Fitting an antibody to the charged face of a helix-turn-helix protein

A surface that mixes acids and bases poses a chemical problem for a binder. Polar groups shed water as an interface closes and need new partners, while a charge that attracts one neighbor may repel the next. The target here, an HTH hxlR-type domain-containing protein from Candidatus Saccharibacteria, offered such a surface, with glutamates, aspartates and arginines lying beside a stretch of helical alanine, leucine and proline. All structures were computed, and computation alone decided whether a mutation strengthened, weakened or maintained binding.

Target sequence: MSMCDSFKNDPKFKEALRVVGDFWTLRIIAALENEDLRFCGIERALTDSNPATLTNRLKKLEEHKIVARREDNGDTVYTLTRHGAALLPIVQQVHQFTQEV

Starting antibody Fv: VH: EVQLQESGPSLVKPSQTLSLTCSVTGDSVSLRSWSWIRKFPGNKLEYMGYIDDDGSKHYHPSLKSRISITRDTSKNQHYLQLSSVTTEDTATYYCANSMLNYWGEGTLVTVSA VL: DIVLTQSPATLSVTPGDSVSLSCRASQSDDDTLHWYQQKSHESPRLLIKYSFLRNSGIPSRFSGSGSGTDFTLSINSVETEDFGMYFCQQKRGSLRTFGGGTKLEIK

This is the structural model for those sequences.
Amino acid sequence: MSMCDSFKNDPKFKEALRVVGDFWTLRIIAALENEDLRFCGIERALTDSNPATLTNRLKKLEEHKIVARREDNGDTVYTLTRHGAALLPIVQQVHQFTQEV
Amino acid sequence: EVQLQESGPSLVKPSQTLSLTCSVTGDSVSLRSWSWIRKFPGNKLEYMGYIDDDGSKHYHPSLKSRISITRDTSKNQHYLQLSSVTTEDTATYYCANSMLNYWGEGTLVTVSA
Amino acid sequence: DIVLTQSPATLSVTPGDSVSLSCRASQSDDDTLHWYQQKSHESPRLLIKYSFLRNSGIPSRFSGSGSGTDFTLSINSVETEDFGMYFCQQKRGSLRTFGGGTKLEIK
């Protein structure tokens, strides 16, 4: 296998970086790790968010099958999917990085 | 660190109401969803229901007519009430968080005449 | 309702054996299956979440696999502290269902 065929230029890898490298993605995933949350629960967990930004990000994460939503008694509840859970080790590694001071 | 502890009577008579308390430390009851689970003799687990962070309640359909889950945010506690108990409600009762990765120690409740 | 069927009901082994425990779901819901261990006189302990991801602090001899309706918990080289009950659990909507359990016991 050629070194010129490395994964770093693969379109699928670049798309994953756009999703994972977004300021909101790993933070939303962390908020959903231990509990399904309504939109307002996610807002409380991410205190620097605004409704427009969070709405757009959650829609994108749903399209990538990282989160799922269900209707519960008129409310939308967000859950972490199996695909989204695969990103939890990355969240942990980012956190570990912050501890290297 | 989240810790949960069940408390309440270990013996309840048929037709009475079973009442249990879950005390939470290391997190706020008002910020999370909290679950009750029971384990019957014979090692069968049943998810009973939960109360969410805004106070909404969600119950297993088989228990809906008899179960009540409530909370007191000032005491950082949540509660289980199960009315009209029979000997078939004898079980070890656990409280847990919504993802079931933090559990109390469990309390055995026997329903007997 | 989802029914989770675990097999075998009892598995007798010697420490050092490698084993696989089965959980079959009556409906496909492959984003919420989890595995728990419960030893005598202890509370359940989360081992594997989302069918494959080890929970924090769980030894690497535990692994999970499967999707759709068929799921497996594998224990590579069983240790004496591993004996006890094992349950699978799947979420559907706001509620959760447990399997009937597999008892892992010393031969």

Residues are numbered sequentially along each chain, not by an antibody convention. In the starting model, the heavy chain met the target loop containing N34, E35 and R38. The light chain lay against target L80 to P89 and formed salt bridges with target E33 and D36. Each round was built on and compared with the best design so far, called the parent.

The first round combined heavy M99→L + light F52→Y, and predicted affinity was lower. Heavy M99, in CDR-H3, had rested against target N34 and E35, and light F52, in CDR-L2, against target R82 and A86. The variant could not be placed reliably. Leucine's branching or tyrosine's added hydroxyl may have spoiled a close fit, but their effects could not be separated.

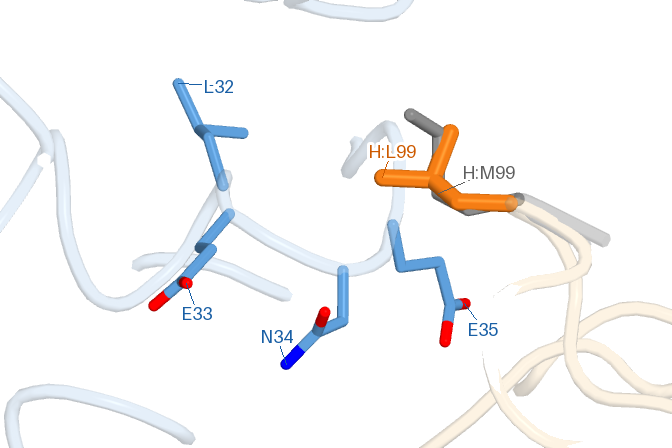
Heavy M99→L is shown near target L32, E33, N34 and E35, with the old side chain gray, the new one orange and target residues blue. Throughout, dashed lines are the polar contacts of just the one model drawn; a bond that most other predictions lack is treated as absent in the text.

Light D30→E left computed binding about the same. This CDR-L1 aspartate only grazed target R82, as did the longer glutamate. The extra reach brought no firm contact, and the parent was kept.

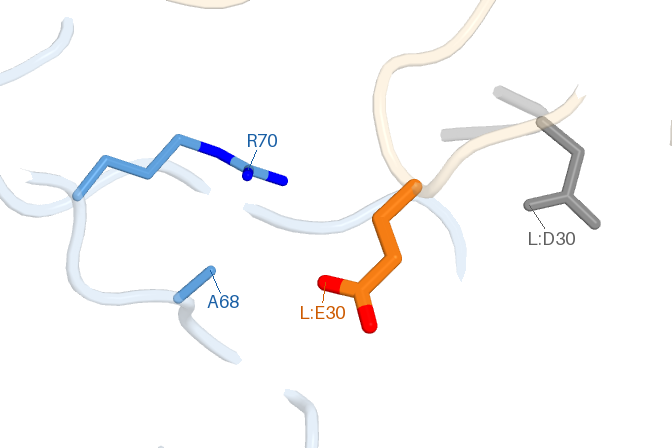
Light D30→E is shown with target A68 and R70, the old binder laid onto the new pose.

With light T32→H, predicted affinity again held level. The CDR-L1 threonine had no lasting target contact, whereas histidine formed a hydrogen bond to the backbone of target L80. Such a bond may only repay the cost of displacing water, and the mutation was not adopted.

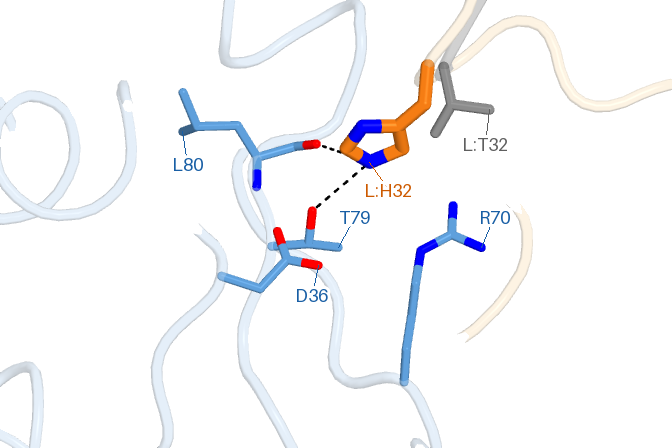
Light T32→H is shown with target D36, R70, T79 and L80.

Light L53→Y made a far poorer predicted binder. The CDR-L2 leucine had nestled against target L88 and P89, and with tyrosine no dependable complex emerged. This nonpolar helical patch probably suited a compact aliphatic group better than a long, rigid ring with a polar tip.

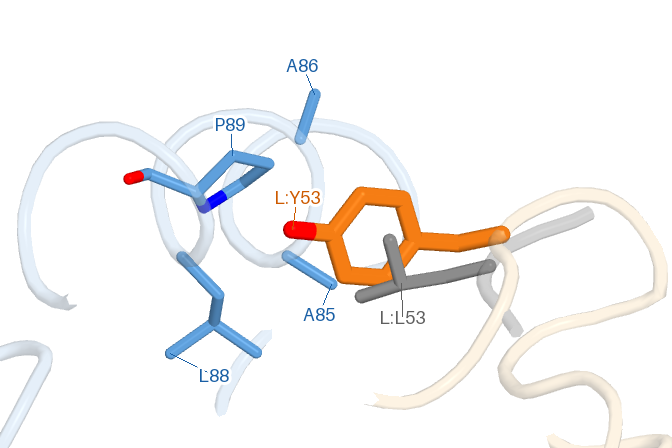
Light L53→Y is shown with target A85, A86, L88 and P89.

Next came heavy S98→A + light Y50→D, and computed binding went down sharply. Heavy S98, in CDR-H3, had hydrogen-bonded to the backbone of target N34 and leaned on target E35. Light Y50, in CDR-L2, had spread across target L80, T81, R82 and A85. The variant, whose placement was uncertain, lacked both the serine hydroxyl and the broad ring, and either loss could have mattered.

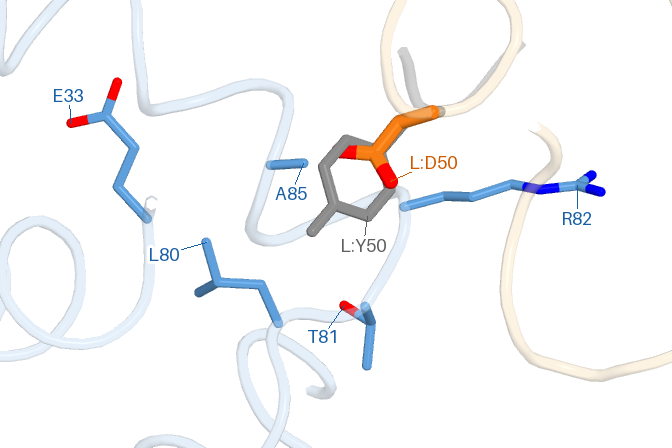
Light Y50→D is shown with target E33, L80, T81, R82 and A85.

Heavy D52→S was expected neither to help nor to hurt. The CDR-H2 aspartate had formed a salt bridge with target R38, while serine made no persistent contact. Heavy D53 and D54 also paired with that arginine in the parent, which may explain why this acid was dispensable. The parent stayed.

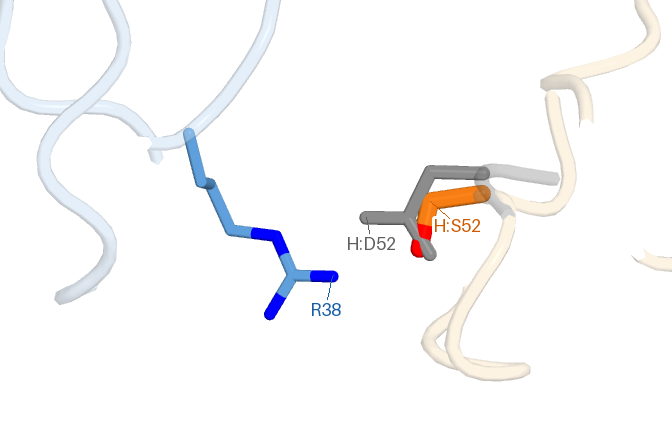
Heavy D52→S is shown with target R38.

When light Y50→R was tried alone, the modelled interaction got much weaker. The ring's contacts with target L80, T81, R82 and A85 gave way to an unresolved binding position. Arginine would bring a positive charge near target R82, but aspartate had also fared badly here, albeit with a second mutation. Loss of the aromatic surface was the simplest explanation fitting both.

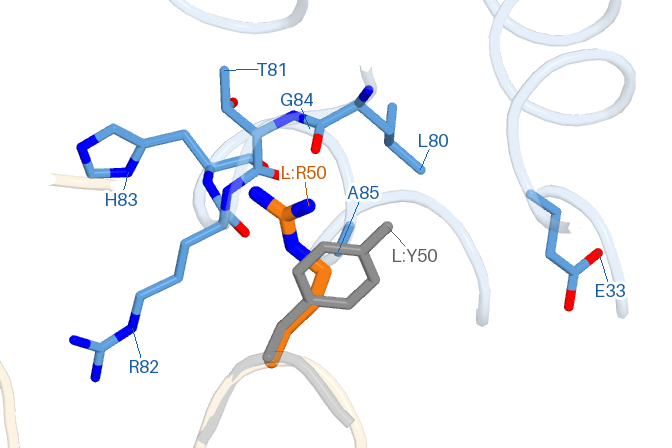
Light Y50→R is shown with target E33 and L80 through A85, the variant laid onto the earlier design's pose.

The pair light K49→D + light G93→E gave much lower predicted affinity. Light K49, a framework residue, had formed a salt bridge with target E33, and light G93, in CDR-L3, had only brushed target R70. No trustworthy arrangement was found for the variant. Setting an acid opposite target E33 was a plausible cause, although replacing glycine might also have strained the loop.

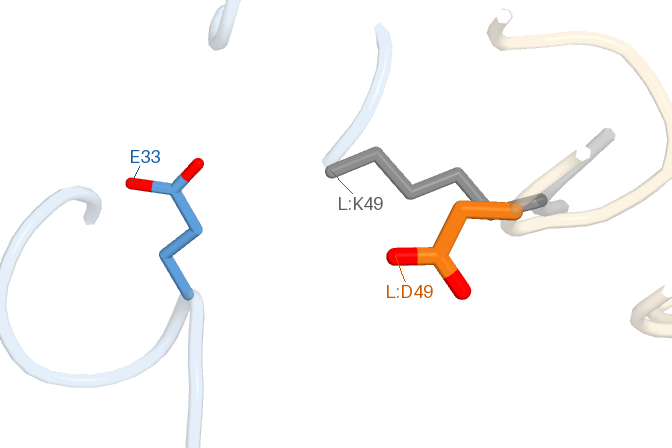
Light K49→D is shown with target E33.

Heavy S33→N brought no clear change in computed binding. The CDR-H1 serine had hydrogen-bonded to target E35, including through a backbone contact. Asparagine bonded instead to the backbone of target D36, and heavy H58 gained a hydrogen bond to target D72. The exchange apparently balanced out, and serine was retained.

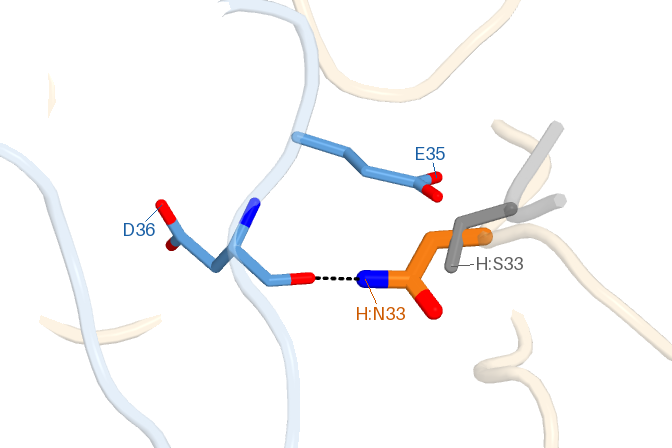
Heavy S33→N is shown with target E35 and D36.

For heavy D52→S + light S94→P, the modelled interaction was about as strong as the parent's. The salt bridge from heavy D52 to target R38 dwindled to a glancing contact, while light position 94, in CDR-L3, skimmed target D72 with either side chain. Since the heavy mutation had been neutral alone, the proline appeared to matter little. Neither was kept.

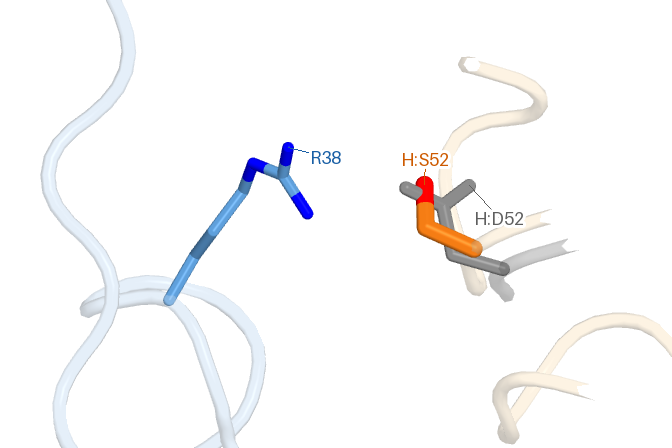
Heavy D52→S is shown with target R38.

Heavy L31→F + light Y50→R was expected to hurt considerably. Heavy L31, in CDR-H1, had only faint contact with target E35, while light Y50 had covered the patch around target T81. The variant's position on the target was unclear. The arginine had caused a large predicted loss alone, so little could be learned about phenylalanine beyond its offering no rescue.

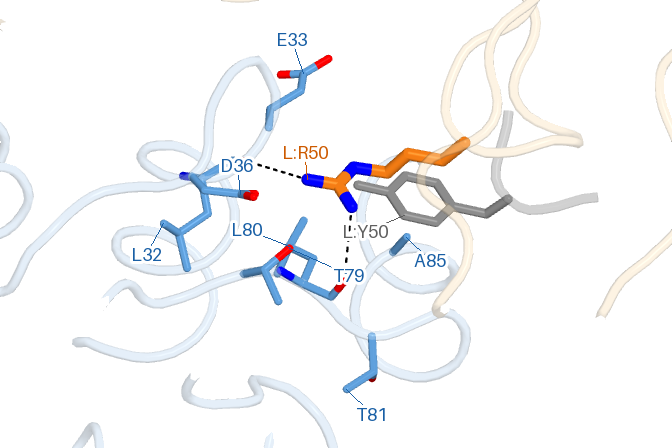
Light Y50→R is shown with target L32, E33, D36, T79, L80, T81 and A85.

With heavy D53→Y, computed binding went up. The CDR-H2 aspartate had formed salt bridges with target R38 and R44. Tyrosine instead lay against target E35 and L37 and hydrogen-bonded to the backbone of target R38. Elsewhere, heavy H58 gained a hydrogen bond to target D72, while heavy R32 lost contact with target E35 and light Y50 with target L80. Covering the loop with a ring that could also form a hydrogen bond was apparently worth more than the ion pairs. This variant became the parent.

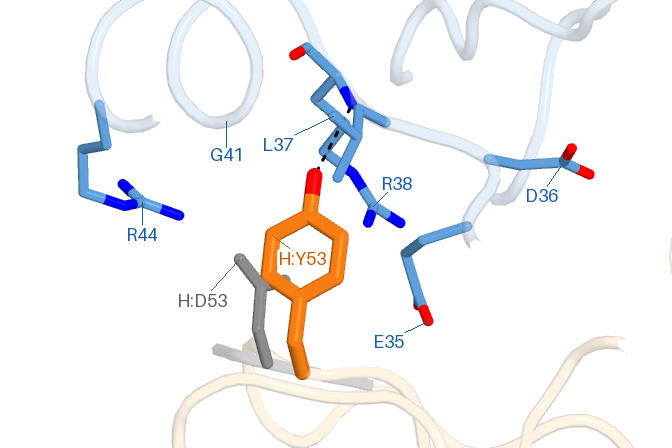
Heavy D53→Y is shown with target E35, D36, L37, R38, G41 and R44.

Heavy K57→T + light L33→F yielded a better predicted binder. Heavy position 57, in CDR-H2, just reached target N73 before and after, and light position 33, in CDR-L1, made no stable target contact in either form. Light Y50 regained its contact with target L80, hinting at an indirect adjustment, but the mutated residues' own contacts did not explain the gain. Both mutations were carried forward.

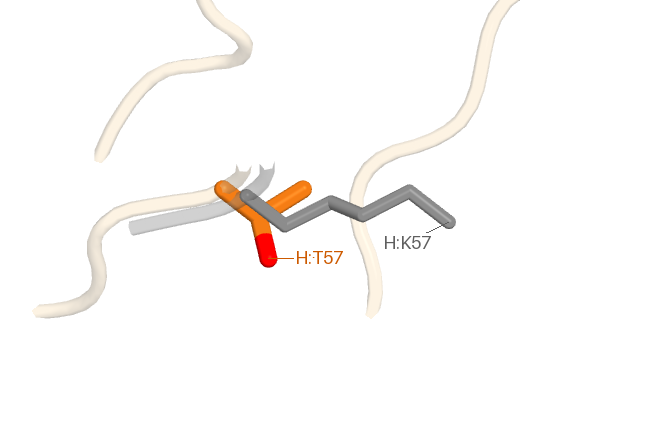
Heavy K57→T is shown, with no target residue close enough to be drawn.

After heavy Y53→E + heavy H58→R, the modelled interaction got weaker. Glutamate formed a salt bridge with target R44, but it gave up the tyrosine's packing and backbone hydrogen bond and sat near the like charge of target E35. Heavy H58, also in CDR-H2, had lightly touched target R38, D72 and N73, whereas arginine pressed against target D72 and paired with its charge. Heavy S33 also lost a hydrogen bond to target E35. The result agreed with a preference for tyrosine over an acid at heavy position 53, though the arginine's share was unknown. The parent stood.

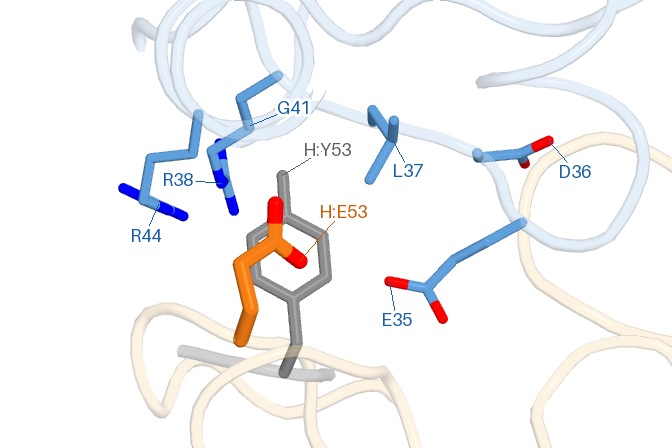
Heavy Y53→E is shown with target E35, D36, L37, R38, G41 and R44.

Light R54→L + light S94→N left predicted affinity essentially unchanged. Light position 54, in CDR-L2, had no consistent target contact with either residue, and asparagine, like serine, only skirted target R70 and D72. These peripheral mutations were set aside.

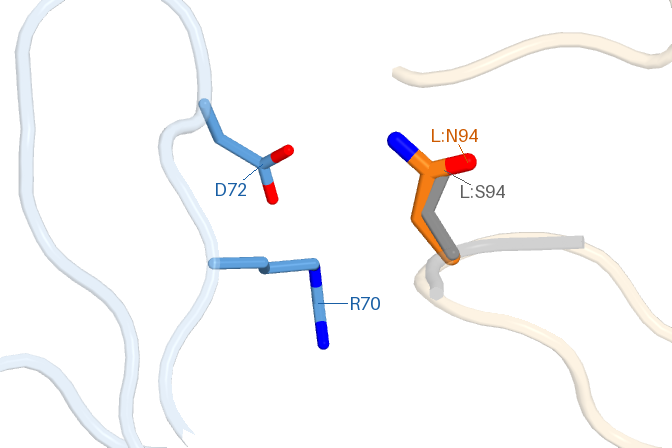
Light S94→N is shown with target R70 and D72.

Heavy S56→I + light S94→T was expected to help. In CDR-H2, heavy S56 had grazed target R38, and isoleucine extended that light contact to target N73 and D75. The light-chain threonine remained at the fringe of target R70 and D72. Meanwhile, heavy Y53 and D54 both gained packing against target R38. The bulkier isoleucine may have helped settle the loop around that arginine, but neither mutation was tested alone. Both were kept.

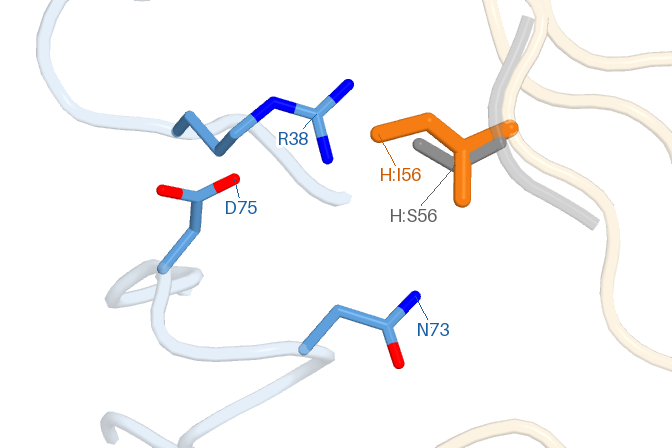
Heavy S56→I is shown with target R38, N73 and D75.

The best design overall thus carried heavy D53→Y + heavy S56→I + heavy K57→T + light L33→F + light S94→T. Its predicted affinity was far higher than that of the starting antibody, and its interface was modelled with confidence.

Final antibody Fv: VH: EVQLQESGPSLVKPSQTLSLTCSVTGDSVSLRSWSWIRKFPGNKLEYMGYIDYDGITHYHPSLKSRISITRDTSKNQHYLQLSSVTTEDTATYYCANSMLNYWGEGTLVTVSA VL: DIVLTQSPATLSVTPGDSVSLSCRASQSDDDTFHWYQQKSHESPRLLIKYSFLRNSGIPSRFSGSGSGTDFTLSINSVETEDFGMYFCQQKRGTLRTFGGGTKLEIK

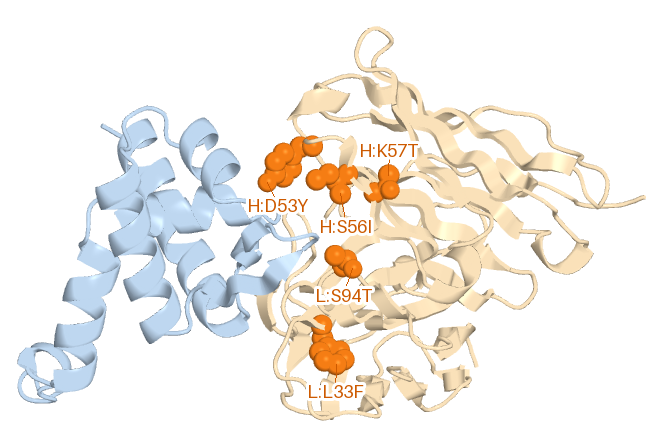
The whole final complex is shown with the target pale blue, the binder pale orange and side chains that differ from the start as orange spheres.

On the light chain, the predictions favored preserving the fit to the target's L80 to P89 stretch: an aromatic ring at light position 50 and a compact nonpolar side chain at light position 53, against target L88 and P89. A charge at the former or tyrosine at the latter was best avoided. Light F52 against target R82 and A86, and the positive light K49 opposite target E33, also seemed worth keeping, though each was changed only in a pair. Light S51 and the backbone of light G66 hydrogen-bonded to target R82, and light K91 paired with target D36, but none was varied.

On the heavy chain, the predictions favored tyrosine over an acid at position 53, covering target E35, L37 and R38, with heavy D54 supplying negative charge to target R38 and R44. Heavy position 33 accepted either small polar residue tried, heavy D52 was replaceable in the starting design, and heavy S98 and M99 were safest left alone. Overall, the models favored close packing supported by well-placed charges, and an added hydrogen bond or salt bridge did not by itself ensure a better predicted binder.